The target is a bacterial ParE-like toxin domain-containing protein, or possibly one domain of it: MKIRQINFLPKFHKNWDALPKEAQIKARKTIEFFRADPFHPSLRLHPLRGNLRKYWSISVDRKCRIILRIEGDIANFYSIGSHAIYEKM

The starting design is a minibinder of 91 residues: SFLEKVRKAGKKVAEEFRKKLSEKELKLFESVVMAFIEAAKDDIYYYKGEMTEEDIEAIIELLYLRLRSRGMKDPEPVLEALREELRREMQ

This is the structural model for those sequences.
Amino acid sequence: MKIRQINFLPKFHKNWDALPKEAQIKARKTIEFFRADPFHPSLRLHPLRGNLRKYWSISVDRKCRIILRIEGDIANFYSIGSHAIYEKM
Amino acid sequence: SFLEKVRKAGKKVAEEFRKKLSEKELKLFESVVMAFIEAAKDDIYYYKGEMTEEDIEAIIELLYLRLRSRGMKDPEPVLEALREELRREMQ
Repeated sequence: MKIRQINFLPKFHKNWDALPKEAQIKARKTIEFFRADPFHPSLRLHPLRGNLRKYWSISVDRKCRIILRIEGDIANFYSIGSHAIYEKM
Repeated sequence: SFLEKVRKAGKKVAEEFRKKLSEKELKLFESVVMAFIEAAKDDIYYYKGEMTEEDIEAIIELLYLRLRSRGMKDPEPVLEALREELRREMQ
């Protein structure tokens, strides 16, 4: 499956702007890989639990992840950052 | 543990379906279960504690999408078996 469209939500944009440029570069590469194959094991896609149960997470690196949902071939990106973003959702 | 229960359930279902799935389909099922386990290990604290029905349904949804995207046309029988086995592991 390929992702046809990614919607970057307002909180994602704020989180993105706060990232160091090196992290932005890594995240761009991760996002393009996600477009091509959202289920590739290297993305470490997995569902979240509890009050976040409608969301999924993918890994940019050990310290940075993206919180998202996939609906059909459309993905909504809600947040990006450290593990702290789970508590801010 | 939560993830060990998932591993056990996956192995049991794979054995149950050994003659009902092609070799390629069986390997694919096993691989998507292991990919989930490996991804969840990075959030092991998050997956600690009791497995709930909501957890089971979230896992099944992810595996369904993965199996379909990898070419398994009818993943529902094997995933229904996995759902039931995970429910047994909850008890």

The site consists mostly of target loops, including a stretch from D37 to R53 that mixes charged side chains with nonpolar and aromatic ones. Target W56 contributes from a strand and target Y86 from a helix. The binder meets this surface mainly with its second and third helices and the loop between them.

All structures and effects on binding described here are computed predictions, not laboratory measurements. Each variant is made from and compared with the reference, the best design up to that point. Residues belong to the binder unless marked as the target's.

## Variant 1

What follows from A to I at position 58 and E to Q at position 61, both in the third helix?

The variant is predicted to bind more weakly, so the starting design remains the reference. I58 keeps alanine's contact with target P47 and also reaches target W56, but positions 61 and 65 both lose their packing on that tryptophan. New contacts from Y46 and R66 evidently do not compensate. Disturbed packing around target W56 is a plausible cause.

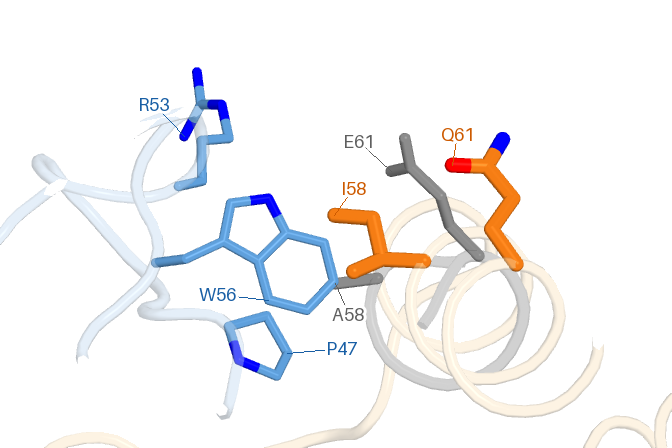
A to I at position 58 and E to Q at position 61 near target P47, R53 and W56, with old side chains gray, new ones orange and target residues blue. Dashes in these pictures mark polar contacts in a single prediction; the discussion ignores those that don't recur across predictions.

## Variant 2

How does the binder respond to F to Q at position 2, D to W at position 43 and Y to W at position 47?

It is predicted to bind far more weakly, with no reliable bound arrangement, and the mutations are dropped. In the reference, F2 in the first helix and Y47 in the loop lie against target R49, while D43 hydrogen bonds to target H46. Tryptophan may be too bulky to replace that small polar contact, though any of the three mutations could contribute.

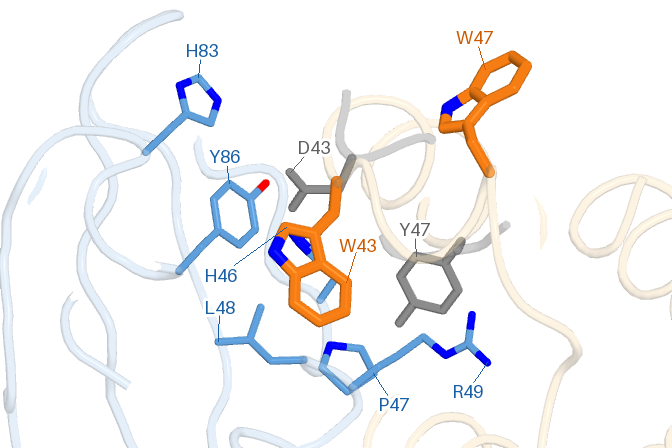
D to W at position 43 and Y to W at position 47, with target H46, P47, R49 and Y86.

## Variant 3

What if two acids are replaced, with D to Y at position 42 and D to Q at position 55?

Predicted binding is much weaker, and the reference stands. D42 in the loop forms a salt bridge with target R44, as D55 in the third helix does with target R49. The variant cannot be placed with confidence, but neither neutral replacement can balance an arginine's charge, which probably matters.

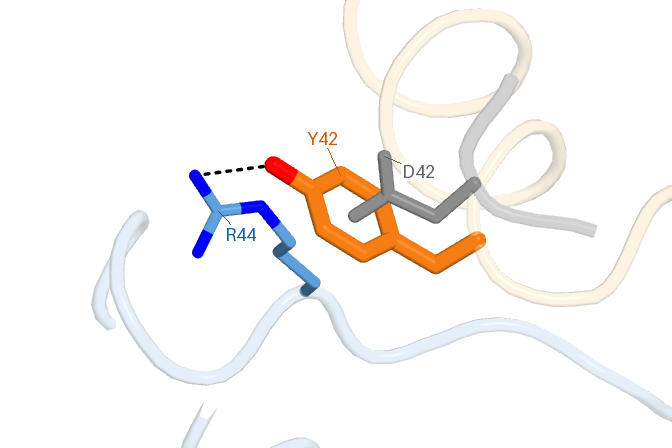
D to Y at position 42 beside target R44.

## Variant 4

What is the effect of Y to Q at position 46, Y to V at position 47 and D to E at position 55?

This combination is predicted to bind more weakly and is set aside. Q46 still touches target R49 but loses tyrosine's hydrogen bonds to it and the contact with target L48. V47 only grazes target R49 and gives up a hydrogen bond to the target P47 backbone. Since E55 preserves the salt bridge and adds a hydrogen bond to target G50, the loop mutations seem the likelier cause.

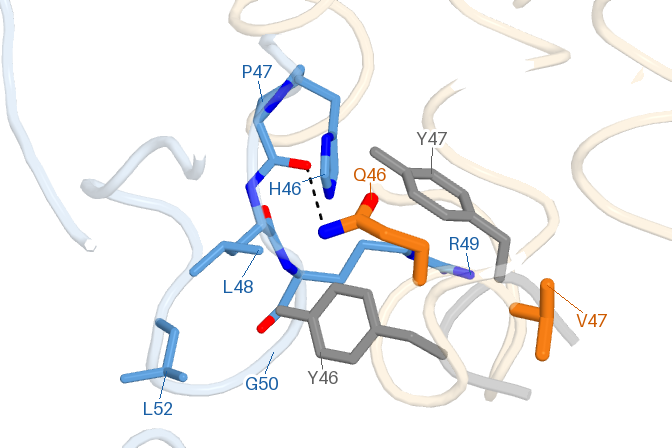
Y to Q at position 46 and Y to V at position 47, facing target P47, L48 and R49.

## Variant 5

Where do A to G at position 39 and Y to L at position 45 lead?

The variant is predicted to bind more tightly and becomes the reference. In the second helix, G39 trades alanine's packing on target R44 and H46 for a backbone hydrogen bond to that histidine. Loop position 45 makes no stable contact before or after, but its neighbor Y46 shifts its packing from target R49 to target Y86. The loop may be settling differently, through either mutation.

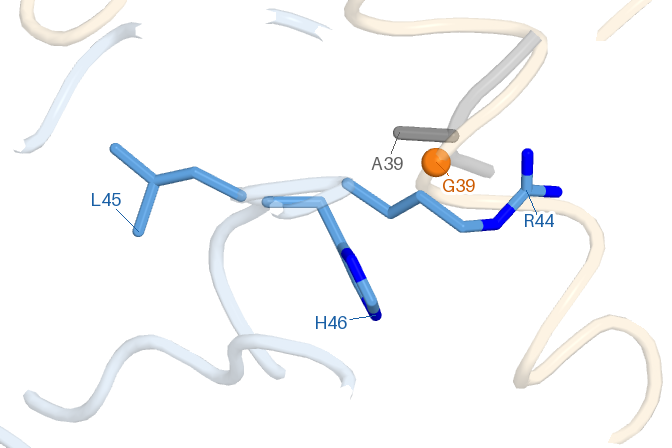
A to G at position 39 beside target R44, L45 and H46.

## Variant 6

What happens with A to F at position 40 and D to F at position 55?

The binder is predicted to bind far more weakly, and neither mutation is kept. No dependable complex emerges to explain why. A40 only brushes target H46 in the reference, yet there may be no room for a ring, and F55 cannot form the salt bridge to target R49.

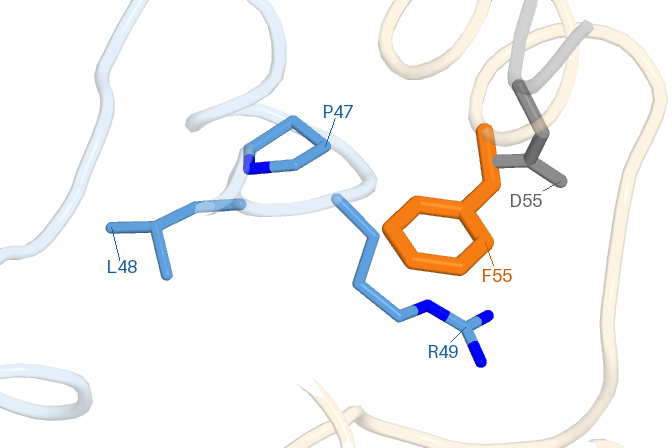
D to F at position 55 near target P47, L48 and R49.

## Variant 7

How do F to Y at position 2 and Y to F at position 46 affect binding?

The prediction is weaker binding, leaving the reference unchanged. Either ring at position 2 rests on target R49. F46 retains tyrosine's contacts and adds target L48 and L52, while F36 loses its packing on target H46. These mixed changes do not clearly explain the result.

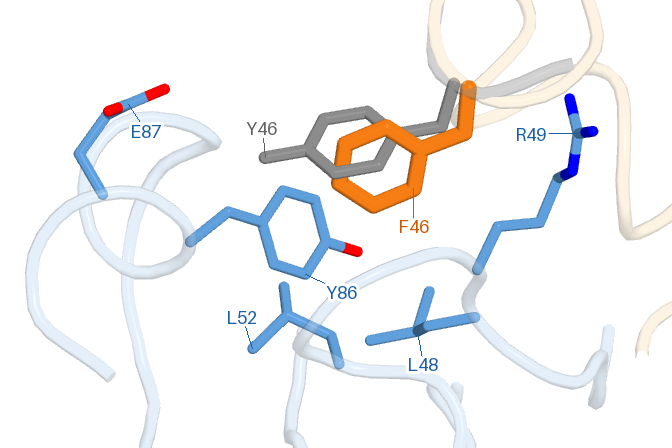
Y to F at position 46 among target L48, R49, L52 and Y86.

## Variant 8

What comes of three loop mutations, Y to Q at position 46, E to A at position 50 and M to Q at position 51?

The variant is predicted to bind much more weakly and is dropped. Positions 46 and 50 keep their backbone hydrogen bonds to target R49, and position 51 stays marginal. However, Q46 lacks tyrosine's contact with target Y86, and F2 comes away from target R49. The lost aromatic packing may account for part of the decline.

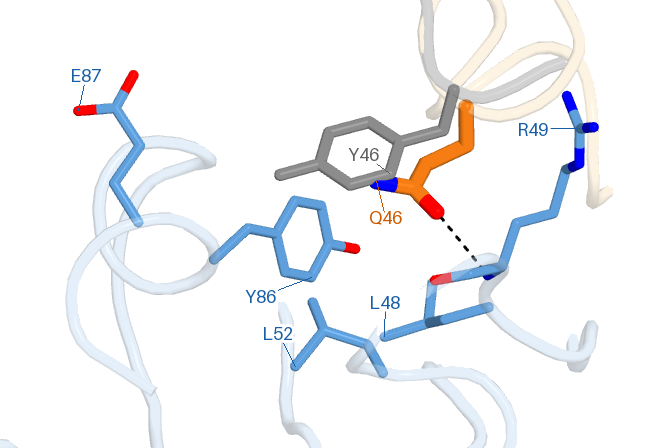
Y to Q at position 46 among target L48, R49, L52 and Y86.

## Variant 9

What about F to Y at position 2 together with Y to E at position 47?

With this pair, the binder is predicted to bind more tightly, and both mutations carry forward. Y2 stays against target R49, whereas E47 gives up tyrosine's contacts with target P47 and R49. The surroundings rearrange: Y46 loses its contacts with target R49 and Y86, but A40 now meets target H46, I44 meets target Y86 and L45 meets target L48. This broader packing may explain the gain.

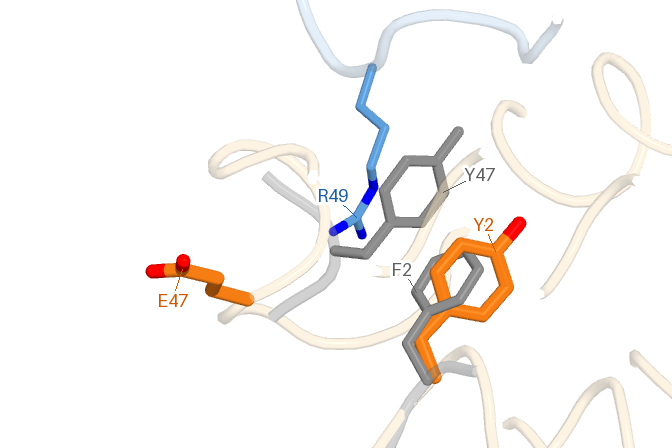
Y to E at position 47 and F to Y at position 2 near target R49, with the old binder laid onto the new pose.

## Variant 10

How does the design fare with A to E at position 40 and E to D at position 50?

It is predicted to bind far more weakly, with no trustworthy placement, so variant 9 remains the reference. There, A40 sits against target H46, where a longer, charged side chain may not fit. E50 binds target R49 through its own backbone, which aspartate could in principle do too.

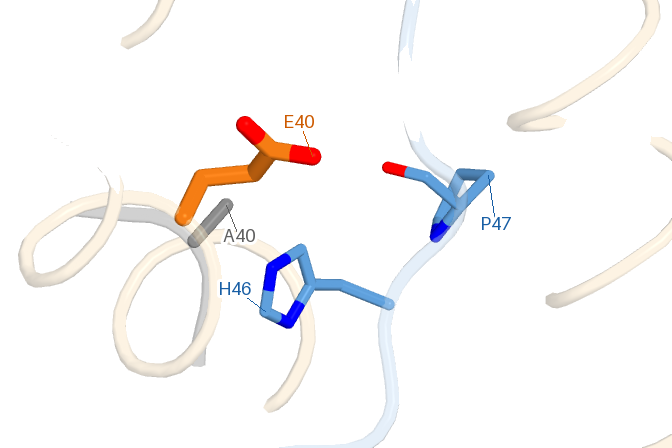
A to E at position 40 beside target H46 and P47.

## Variant 11

What results from F to V at position 36 and D to I at position 55?

Much weaker binding is predicted, and the reference holds. In the second helix, the short V36 scarcely reaches target H46 and P47, which phenylalanine covers. I55 touches target P47 but forfeits the salt bridge to target R49. K48 also loses its hydrogen bond to that arginine, and L65 and R70 lose contacts with target F39, suggesting a widespread loosening.

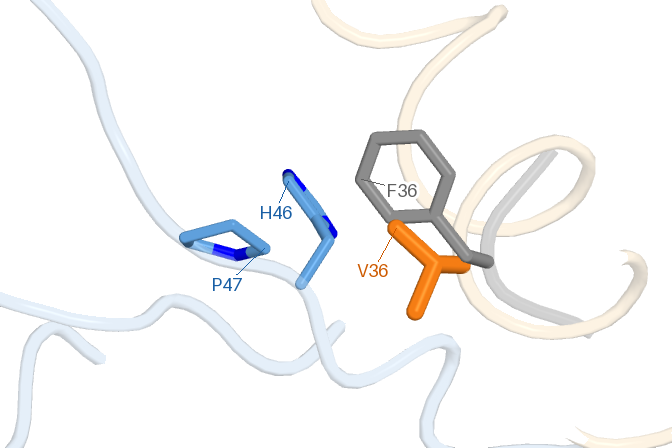
F to V at position 36 beside target H46 and P47.

## Variant 12

What do E to P at position 50 and R to Y at position 70 do?

The variant is predicted to bind about as tightly as the reference and is not adopted. P50 preserves the backbone hydrogen bond to target R49. In the third helix, Y70 exchanges the salt bridge to target D37 for a hydrogen bond, packs against target D37 and F39, and bonds to the backbone of target H40 as well as F39. These contacts may offset the lost charge pairing.

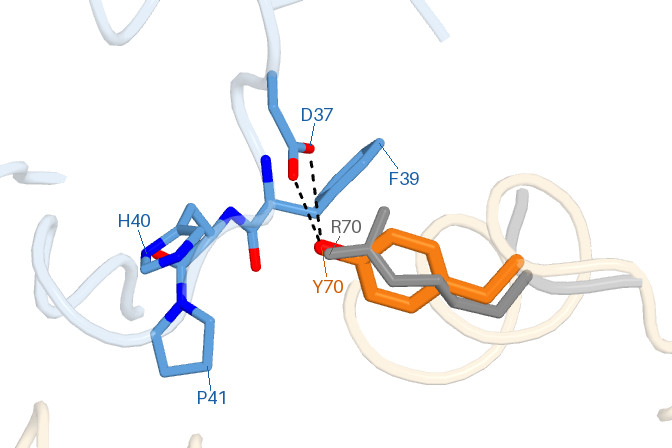
R to Y at position 70 near target D37, F39, H40 and P41.

## Variant 13

What follows from D to M at position 43 and L to F at position 65?

The binder is predicted to bind far more weakly, and both mutations are discarded. In the reference, D43 hydrogen bonds to target H46 and Y86, a role that methionine fills poorly. L65 lies against target F39 and W56, where another ring might crowd the fit. The variant's pose is too uncertain to confirm either explanation.

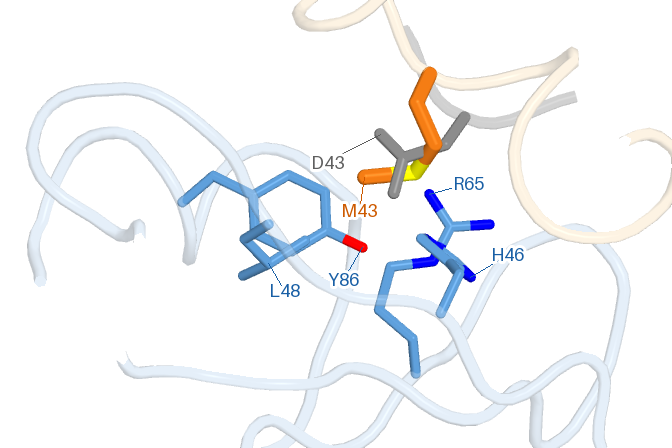
D to M at position 43 among target H46, L48, R65 and Y86.

## Variant 14

How does the loop take D to N at position 42 and D to F at position 43?

Predicted binding falls sharply, with no convincing complex, and the reference stays. Asparagine resembles aspartate in shape but cannot form the salt bridge to target R44. Phenylalanine's side chain offers no hydrogen bonds to target H46 or Y86. Either loss could be responsible.

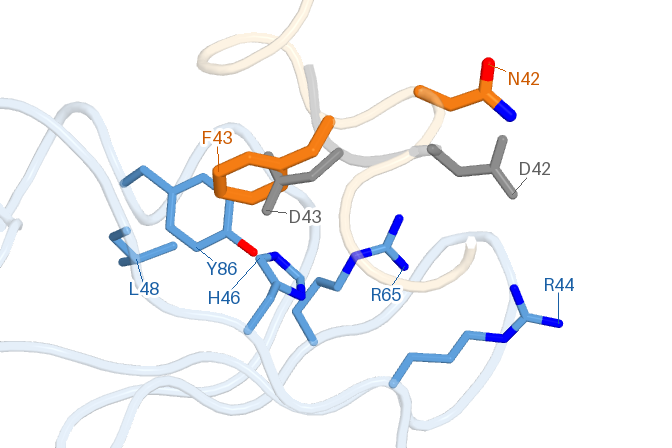
D to N at position 42 and D to F at position 43, with target R44, H46 and Y86.

## Variant 15

What happens with Y to G at position 2, D to W at position 43 and A to F at position 58?

This variant is predicted to bind much more weakly and is set aside. Its placement is unreliable, so only the old contacts offer clues. Glycine removes the ring that rests on target R49, tryptophan replaces the acid bonded to target H46 and Y86, and phenylalanine adds bulk where alanine already touches target P47.

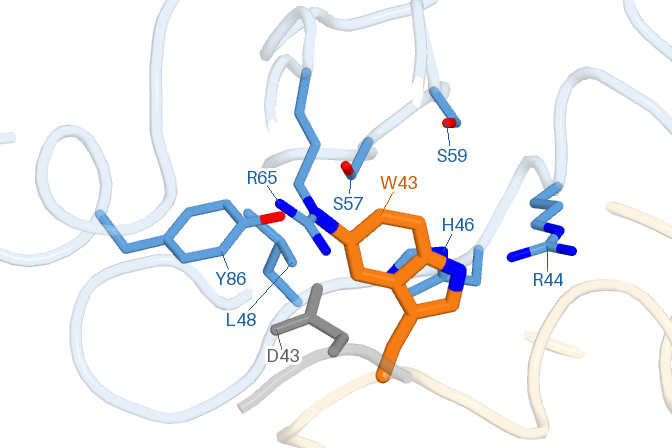
D to W at position 43 among target R44, H46, L48 and Y86.

## Variant 16

What is the effect of G to Q at position 39 and R to K at position 70?

The binder is predicted to bind far more weakly, so neither mutation stays. Q39 keeps the backbone hydrogen bond to target H46 and touches target R44, but F36 loses contact with the histidine. K70, despite its charge, holds neither the salt bridge to target D37 nor the hydrogen bond to target F39. Lysine may lack the reach and multiple hydrogen bond donors of arginine.

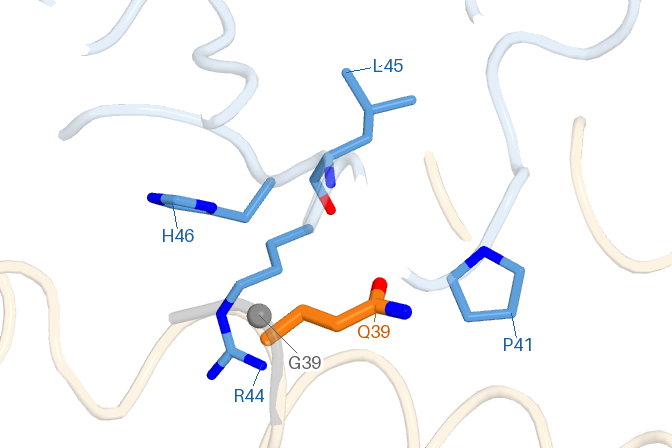
G to Q at position 39 near target P41, R44, L45 and H46.

## Variant 17

Where do V to A at position 32, F to L at position 36 and G to A at position 39 lead?

The variant is predicted to bind more tightly and becomes the reference. Position 32 makes no stable target contact either way, and L36 still covers target H46 and P47. A39 packs on target R44 and H46 while retaining the backbone hydrogen bond. Although R66 loses a hydrogen bond, I59, L62 and L65 gain contacts with target P47, F39 and M1, respectively. A slimmer second helix may let the third settle closer, but no single mutation can be credited.

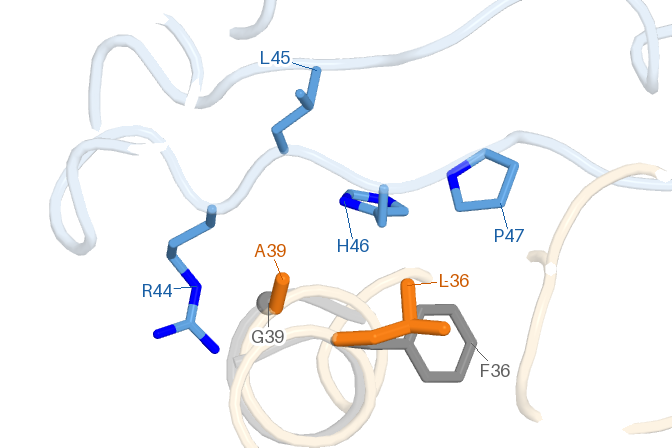
G to A at position 39 and F to L at position 36, facing target R44, L45, H46 and P47.

## Variant 18

What comes of A to L at position 39, E to L at position 54 and S to P at position 69?

The variant is predicted to bind far more weakly, has no well-defined pose and is dropped. Leucine may overfill alanine's place against target R44 and H46. The mutation at position 54 removes an acid beside target R53, and proline could distort the third helix where S69 meets target M1 and F39.

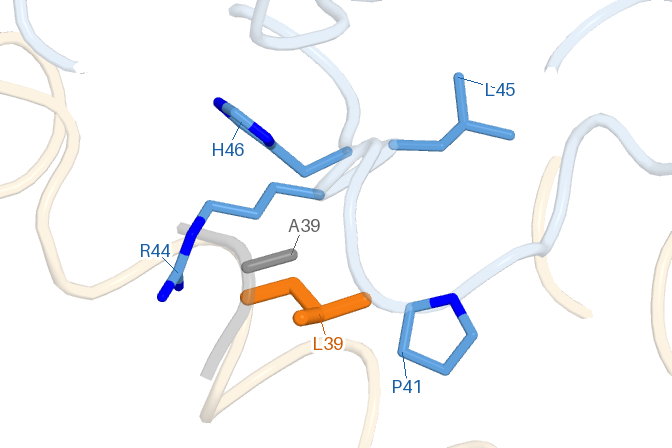
A to L at position 39 near target P41, R44, L45 and H46.

## What the target favors

Variant 17 is the best design overall, predicted to bind far more tightly than the start: SYLEKVRKAGKKVAEEFRKKLSEKELKLFESAVMALIEAAKDDILYEKGEMTEEDIEAIIELLYLRLRSRGMKDPEPVLEALREELRREMQ

It differs from the start by F to Y at position 2, V to A at position 32, F to L at position 36, Y to L at position 45 and Y to E at position 47.

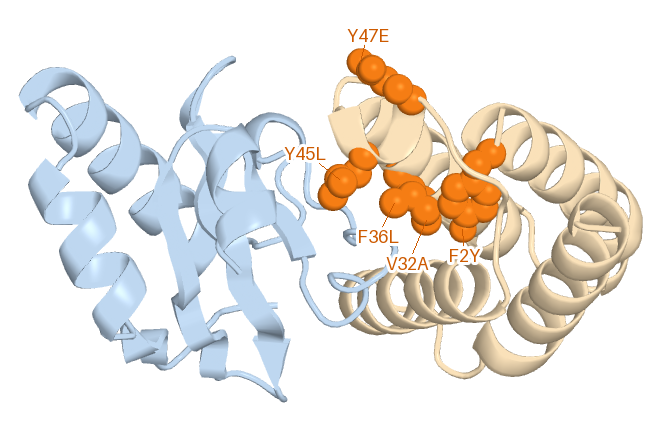
The whole final complex, with the target pale blue, the binder pale orange and the side chains that differ from the start as orange spheres.

Because the mutations come in groups, preferences at single positions are inferences. The predictions favor three aspartates: D42 for target R44, D43 for target H46 and Y86, and D55 for target R49. Around them, they favor aromatic rings at positions 2 and 46 against target R49, leucine or phenylalanine at position 36 over target H46 and P47, and nonpolar packing from I44 and L45 on target Y86 and from L62 and L65 on target F39 and W56. Position 70 accepts arginine or tyrosine to engage target D37 and F39, while position 50 contributes through its backbone.

The predictions also favor small residues at close approaches, with alanine or glycine at position 39 and alanine at positions 40 and 58. They disfavor bulk at those sites, replacement of the three aspartates, valine at position 36, glutamine at position 46 and lysine at position 70.